Sequence changes in a minibinder against ribosomal protein uS17

The binder covered a face of small ribosomal subunit protein uS17 from Aminobacterium made up of several strands, their neighbouring loops and a C-terminal helix. Positively charged and nonpolar side chains lay along the strands, while the tail was rich in acidic ones.

Target sequence: MEARTPHRKRRVGTVVSEKMDKTIVVRVIRHDIHPLYGKRIVKATKYMAHDPENTCRIGDLVSIAETRPVSRRKCWILEKVIQRAPVFDRAADELAEEE

Starting design, a 94-residue minibinder: GEGEEGEEEYYLPMLPRILRDEETGKTYLVNFYWEDPKDVSEKRVERIAKRYEKDILKTIREAEAKGLSDDQPFQPQAAKGAPLFTFSFRLLPQ

Co-folded model of the target and the binder:
Amino acid sequence: MEARTPHRKRRVGTVVSEKMDKTIVVRVIRHDIHPLYGKRIVKATKYMAHDPENTCRIGDLVSIAETRPVSRRKCWILEKVIQRAPVFDRAADELAEEE
Amino acid sequence: GEGEEGEEEYYLPMLPRILRDEETGKTYLVNFYWEDPKDVSEKRVERIAKRYEKDILKTIREAEAKGLSDDQPFQPQAAKGAPLFTFSFRLLPQ
Repeated sequence: MEARTPHRKRRVGTVVSEKMDKTIVVRVIRHDIHPLYGKRIVKATKYMAHDPENTCRIGDLVSIAETRPVSRRKCWILEKVIQRAPVFDRAADELAEEE
Repeated sequence: GEGEEGEEEYYLPMLPRILRDEETGKTYLVNFYWEDPKDVSEKRVERIAKRYEKDILKTIREAEAKGLSDDQPFQPQAAKGAPLFTFSFRLLPQ
């Protein structure tokens, strides 16, 4: 079969959870225009994806691709890490003081 | 696609701020995002923008240099691994 890479849906988003072994949760956002009021709105969807090497960290910008179900809810697989989360020095402790 | 079952789209609350990069003269609309509407606070955003302004602008310059699209989200971390907040940016005219 000489077909090109199969058409698979791809999503780009930010890793928001990596607590489960070999599993990440990726938040994909999209900007939209409210159909009645014309304002910009932001919507998000979370996808559970397979990360077999436990490669990702929270905050990484990643590409995931649709795949056959790896488990009941896991129908996406990590394709690549586009960019690692930026690191902001000396800032975390001050943020933790405010709720 | 079959991978979409059980995934629900939801509104993601945001608050904008305008940041000017004095080094380049460029002005950006920077959007800050939260999962929970109860966490959305003008006071919190003002504090974040002031505290992390230099870091945010540095990230923006690096993203522009790499050709990353407008509105791509960034979730910076503290040096010891805690996520700080999520933001995106868009270049404003002149």

All structures and outcomes were computed rather than measured, with the effect of each change inferred from the predicted interface. Each step made two substitutions in the best binder so far, called the parent sequence.

Step 1. Given E35L/K66A, the variant was expected to fall short of the parent sequence in binding the target. In a binder loop, E35 had formed salt bridges with target R27 and K46, whereas leucine only grazed R27. Binder K66, in the helix, had only brushed target Q83, and alanine made no steady contact. The lost charge pairing seemed the likelier cause, and the pair was dropped.

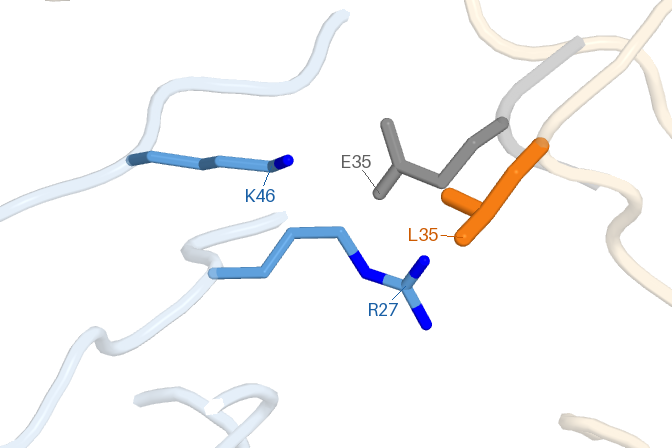
E35L with target R27 and K46, showing the old side chain in gray, the new one in orange and target residues in blue. Throughout, dashed lines are the polar contacts of just the one model drawn; the description keeps to bonds found in a majority of the models.

Step 2. With L12F/I56S, predicted binding fell far below that of the parent sequence. Binder L12, in the first strand, had nestled among target I29, V42 and A44, and helix residue I56 had rested against target F88. The variant could not be placed reliably and was discarded. Crowding by phenylalanine and the loss of a nonpolar contact to serine were both plausible causes.

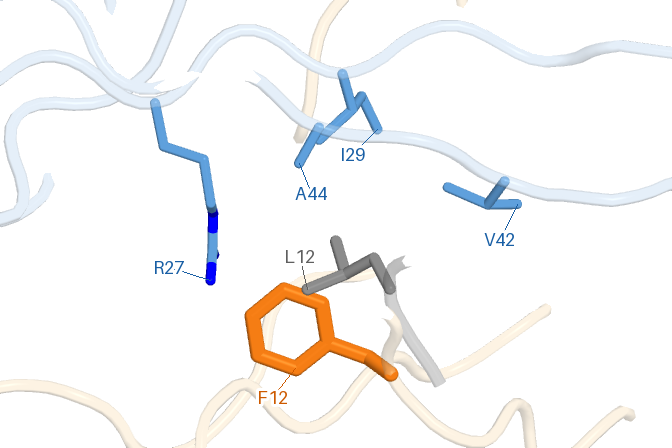
L12F with target R27, I29, V42 and A44, the variant laid onto the earlier design's pose.

Step 3. The predicted verdict on E7S/Q72G was strongly detrimental. Binder loop residue E7 had lain against target Y47 and hydrogen-bonded to W76, while Q72, in another loop, had skimmed target V12 and L61. No trustworthy complex emerged, so both were retained. Serine may have been too short to reach, or glycine may have loosened its loop.

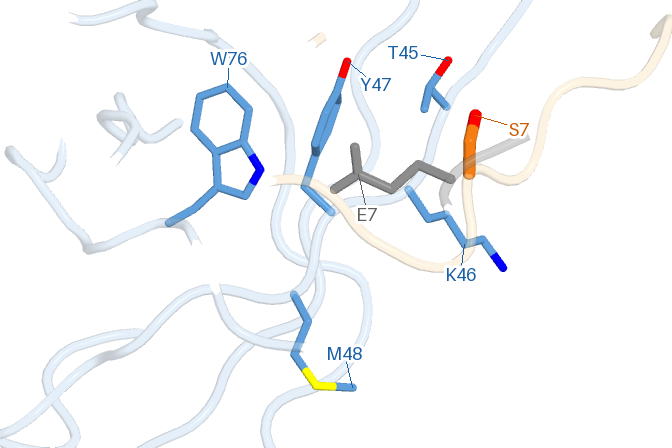
E7S with target Y47, W76 and their neighbours, the variant laid onto the earlier design's pose.

Step 4. The Y52I/F87Y variant looked like a far worse binder than the parent sequence in the prediction. Y52, in the binder's helix, had covered target F88 and A91, and F87, in its third strand, had just reached target F88. The variant's placement was uncertain, and it was set aside. Isoleucine perhaps could not replace the broad ring, though the added hydroxyl could also have disturbed the binder's fold.

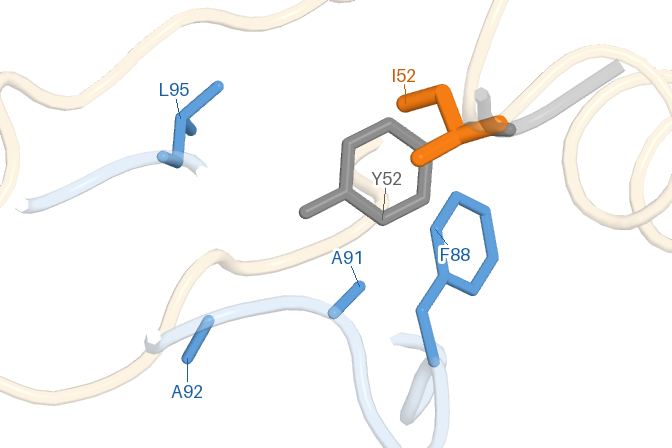
Y52I with target F88, A91, A92 and L95, the variant laid onto the earlier design's pose.

Step 5. Given L12I/D71F, the variant was expected to roughly equal the parent sequence in binding. Isoleucine kept leucine's contacts with target I29, V42 and A44, including the backbone hydrogen bonding to V42, as suited a nonpolar residue of the same size. Binder loop position 71 met target H31 as either aspartate or phenylalanine. Neither substitution was adopted.

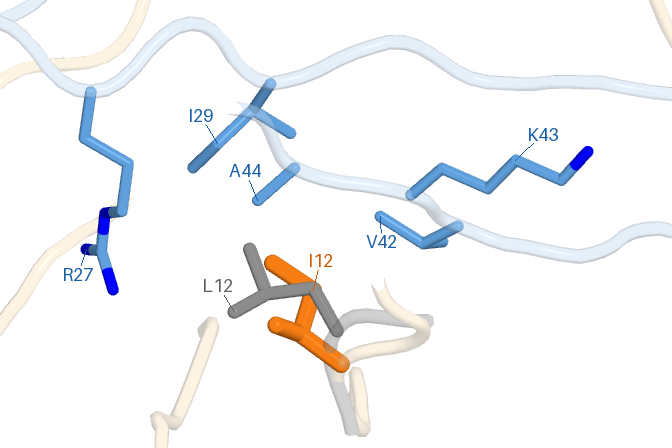
L12I with target I29, V42, A44 and their neighbours.

Step 6. Once R44K/F74Q was introduced, binding was expected to decrease sharply relative to the parent sequence. Binder R44, in the helix, had lain against target E99, and loop residue F74 against target P86. The variant had no dependable pose and was rejected. Since lysine preserved the charge, losing the aromatic ring was the more suspect change, although this was not isolated.

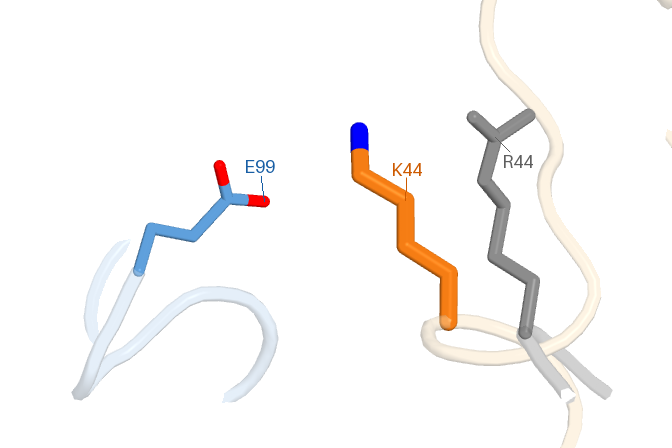
R44K with target E99.

Step 7. The predicted verdict on E4W/P13Y was beneficial. In the binder's N-terminal loop, E4 had made no lasting contact, whereas tryptophan spread across target V25, K46, Y47, M48 and R73. Such a ring suits nonpolar side chains and the long stems of basic ones. Binder position 13, in the first strand, stayed off the target, but replacing proline may have steadied that strand. Binder Y33 also gained contact with target H31. Both substitutions entered the parent sequence.

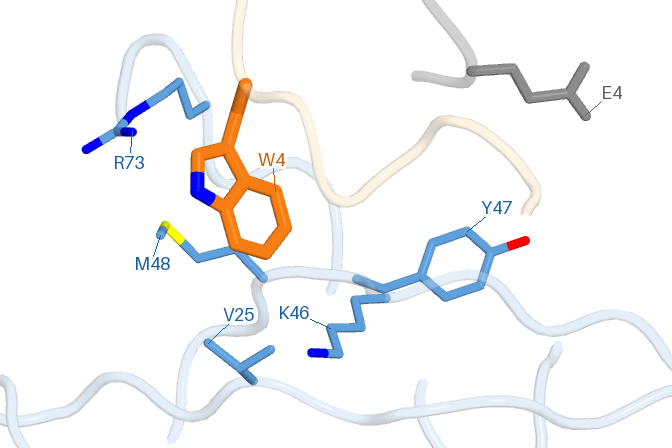
E4W with target V25, K46, Y47, M48 and R73, the old binder laid onto the new pose.

Step 8. The W4E/P73A variant looked like neither a better nor a worse binder than the parent sequence in the prediction. The restored glutamate only brushed target K74 and W76, and alanine weakened the contacts of binder loop residue P73 with target T14 and I29. Losing the tryptophan at no clear cost suggested that Y13 mattered in the previous gain, unless P73A compensated. W4 and P73 stayed.

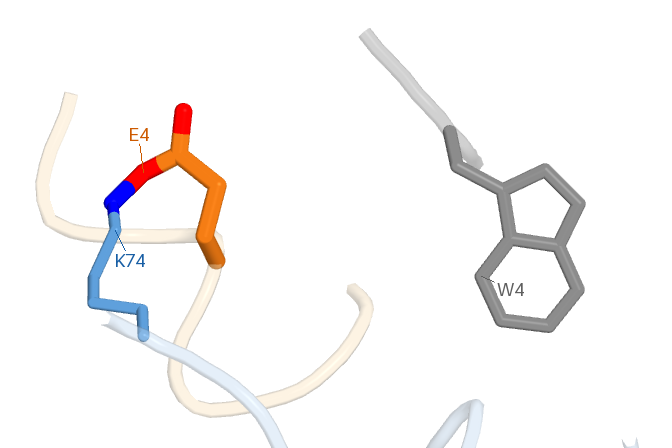
W4E with target K74, the old binder laid onto the new pose.

Step 9. Given E9A/E62M, the variant was expected to about match the parent sequence in binding. Binder loop residue E9 gave up its salt bridges with target R30 and K43. In the helix, methionine settled against target Q83, which E62 had hardly reached, and binder K66 gained hydrogen bonds to target I82 and Q83. Losses and gains may have cancelled, and the pair was not kept.

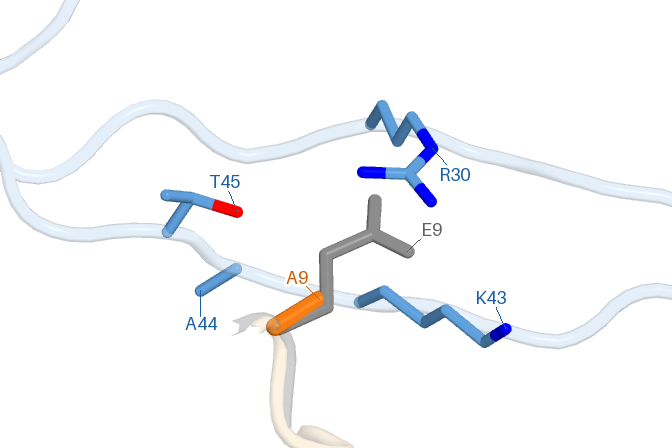
E9A with target R30, K43, A44 and T45.

Step 10. With E9K/L12F, binding was expected to decrease relative to the parent sequence. Binder K9 lay against target T45 without the former salt bridges, bringing positive charge to an already basic area. F12 kept leucine's contacts and added target R27, while binder E35 lost its bridge to target K46. Phenylalanine could therefore fit in the model, but its share of the decline was unresolved. Both were dropped.

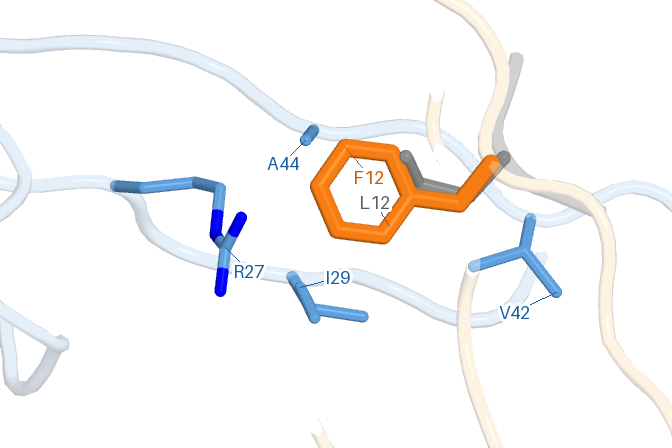
L12F with target R27, I29, V42 and A44.

Step 11. The predicted verdict on D55Y/I56L was inconsequential. Both binder helix positions still bore against target F88, and the tyrosine also reached target D89. Leucine apparently supplied the same nonpolar bulk as isoleucine. The parent sequence stood.

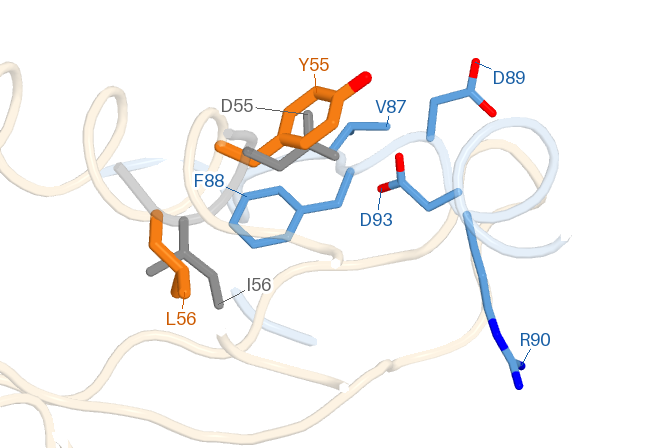
D55Y/I56L with target F88, D89 and their neighbours.

Step 12. The D39L/Q72L variant looked like a better binder than the parent sequence in the prediction. Binder Q72 had only skimmed target V12 and L61, whereas leucine sat against L61, a natural nonpolar pairing. Nearby, binder L68 met target I82, and K66 hydrogen-bonded to the I82 backbone and to Q83. Binder loop position 39 went from no steady contact to grazing target E98, so removing its negative charge may also have helped. Both were carried forward.

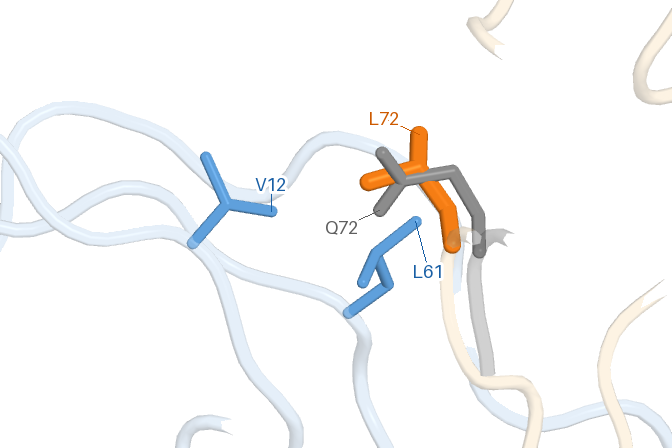
Q72L with target V12 and L61.

Step 13. Given E8D/A78L, the variant was expected to roughly equal the parent sequence in binding. Binder loop position 8 only brushed target A44 with either acid, and loop position 78 met target A92 with either side chain. Binder Q75 gained a hydrogen bond to target T14 without evident benefit. Neither substitution was taken up.

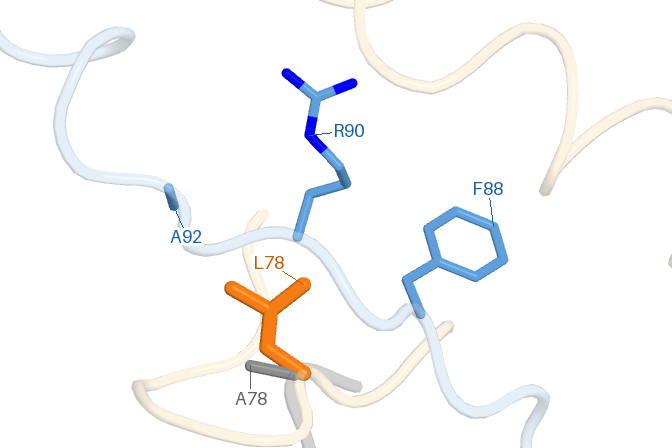
A78L with target F88, R90 and A92.

Step 14. Once L12Y/L29Q was introduced, predicted binding dropped far below that of the parent sequence. No credible placement was found, and the variant was discarded. Tyrosine may have forced a hydroxyl into the nonpolar patch of target I29, V42 and A44 that L12 had filled. Binder L29, in the second strand, had no steady target contact, so any harm from glutamine probably came through the binder's own fold.

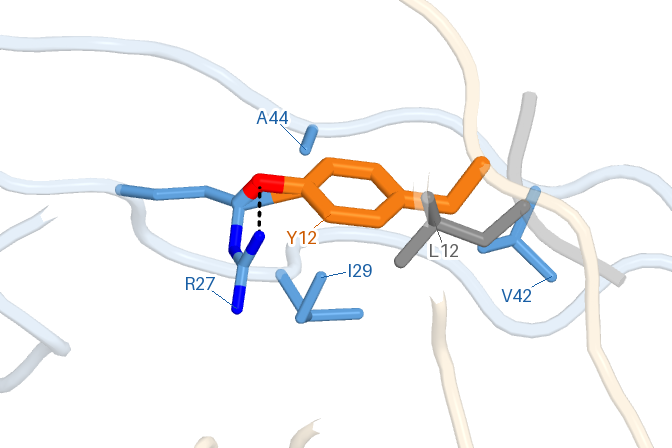
L12Y with target R27, I29, V42 and A44, shown in close-up.

Step 15. The predicted verdict on R47M/K66I was inconsequential. Binder helix position 47 had no lasting target contact before or after. Isoleucine could not make K66's hydrogen bonds to target I82 and Q83, and binder L72 slipped off target L61. These contacts thus appeared dispensable here, though the parent sequence was retained.

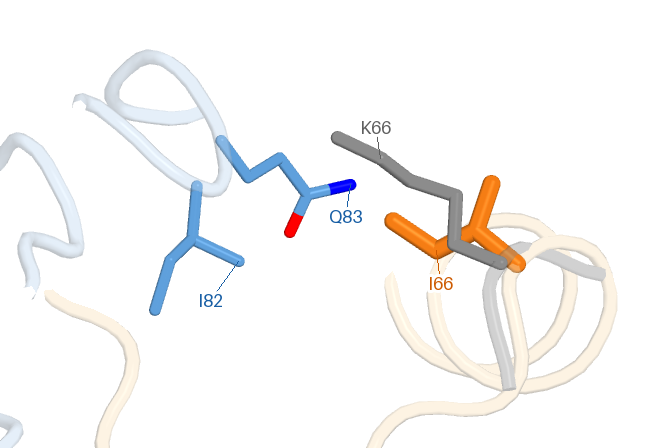
K66I with target I82 and Q83.

Step 16. The Y33R/F74L variant looked like a much worse binder than the parent sequence in the prediction. Y33, in the binder's second strand, had covered target I29, H31 and V42 and hydrogen-bonded to H31. Arginine kept only I29, and its charge probably suited this patch poorly. Binder position 74 merely grazed target L61 and Q83 either way, though its ring might have supported the loop. The pair was rejected.

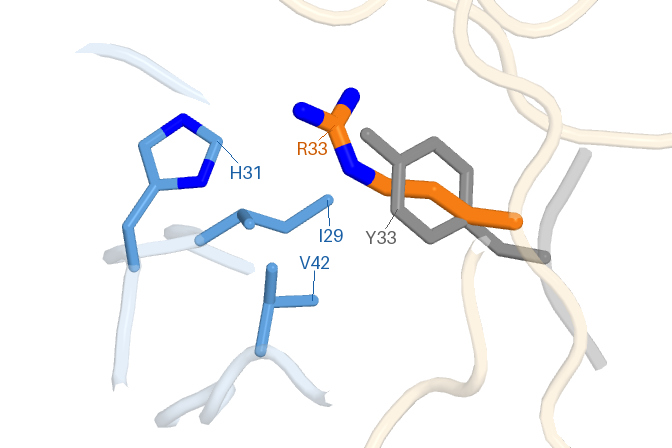
Y33R with target I29, H31 and V42.

Step 17. Given G3R/M14W, the variant was expected to about match the parent sequence in binding. Near the binder's N-terminus, G3 had skimmed target K46, Y47 and M48, and arginine made no steady contact. In the first strand, W14 kept methionine's contact with target V42 and added R40. The extra bulk seemed tolerated but unrewarded, and neither change was kept.

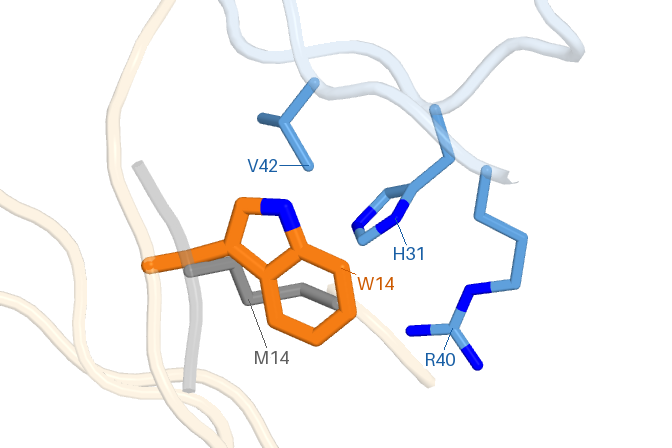
M14W with target H31, R40 and V42.

Step 18. With R47E/Q75N, binding was expected to decrease greatly relative to the parent sequence. Binder loop residue Q75 had rested on target G59, while the shorter asparagine only brushed target F88. Binder K66, L72 and Q77 each lost a contact too, suggesting a shifted loop. Position 47 stayed off the target, although its reversed charge might have been repelled by the acidic tail. Both were dropped.

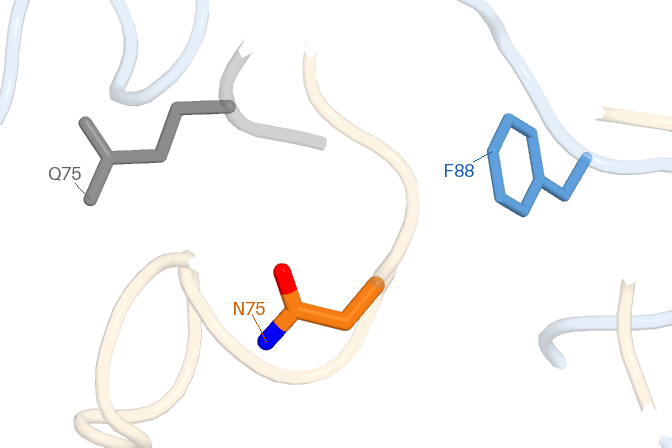
Q75N with target F88, the old binder laid onto the new pose.

Step 19. The predicted verdict on I56A/F85L was strongly detrimental. Binder I56, in the helix, and F85, in a loop, had both pressed against target F88, and neither smaller replacement held any steady contact. Binder Q77 also came away from target I58 and A85. Thinning the nonpolar cluster around F88 was the likely cause, and the variant was not adopted.

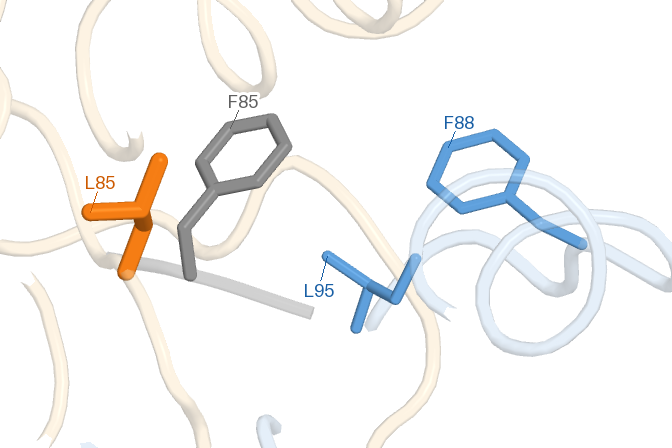
F85L with target F88 and L95.

The best design came from step 12 and carried E4W/P13Y/D39L/Q72L. It was predicted to bind far better than the starting design, with a confidently modelled interface.

Final design: GEGWEGEEEYYLYMLPRILRDEETGKTYLVNFYWEDPKLVSEKRVERIAKRYEKDILKTIREAEAKGLSDDLPFQPQAAKGAPLFTFSFRLLPQ

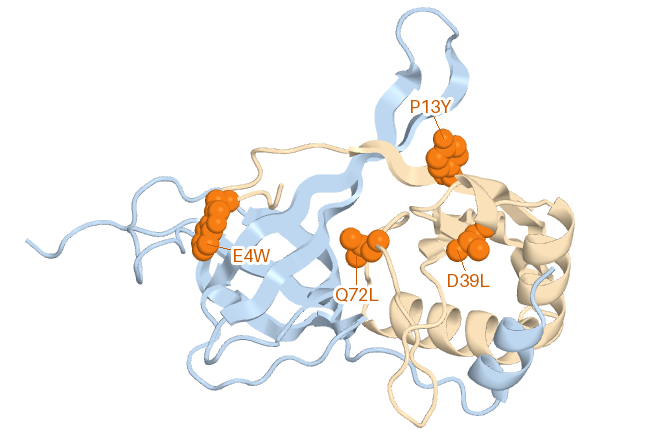
The final complex, with the target in pale blue, the binder in pale orange and the side chains that differ from the start as orange spheres.

Overall, the predictions favored a binder that held two nonpolar sites, although paired substitutions left individual contributions uncertain. At the first, binder Y10 and L12 paired backbones with target A44 and V42. Position 12 suited leucine or isoleucine, and an aromatic Y33 covered target I29, H31 and V42. At the second, binder Y52, I56, P76, L84 and F85 surrounded target F88, while Q77 paired with the backbone of target P86 and F88. This site called for large nonpolar side chains, with leucine acceptable at position 56.

Around these sites, the predictions favored an acidic binder E35 facing target R27 and the retention of E7, F74 and Q75. They also favored W4 together with Y13, and L39 together with L72. Changes to avoid, each seen only in pairs that lowered predicted binding, were aromatic rings at binder position 12, positive charge at 9 or 33, and smaller side chains around target F88.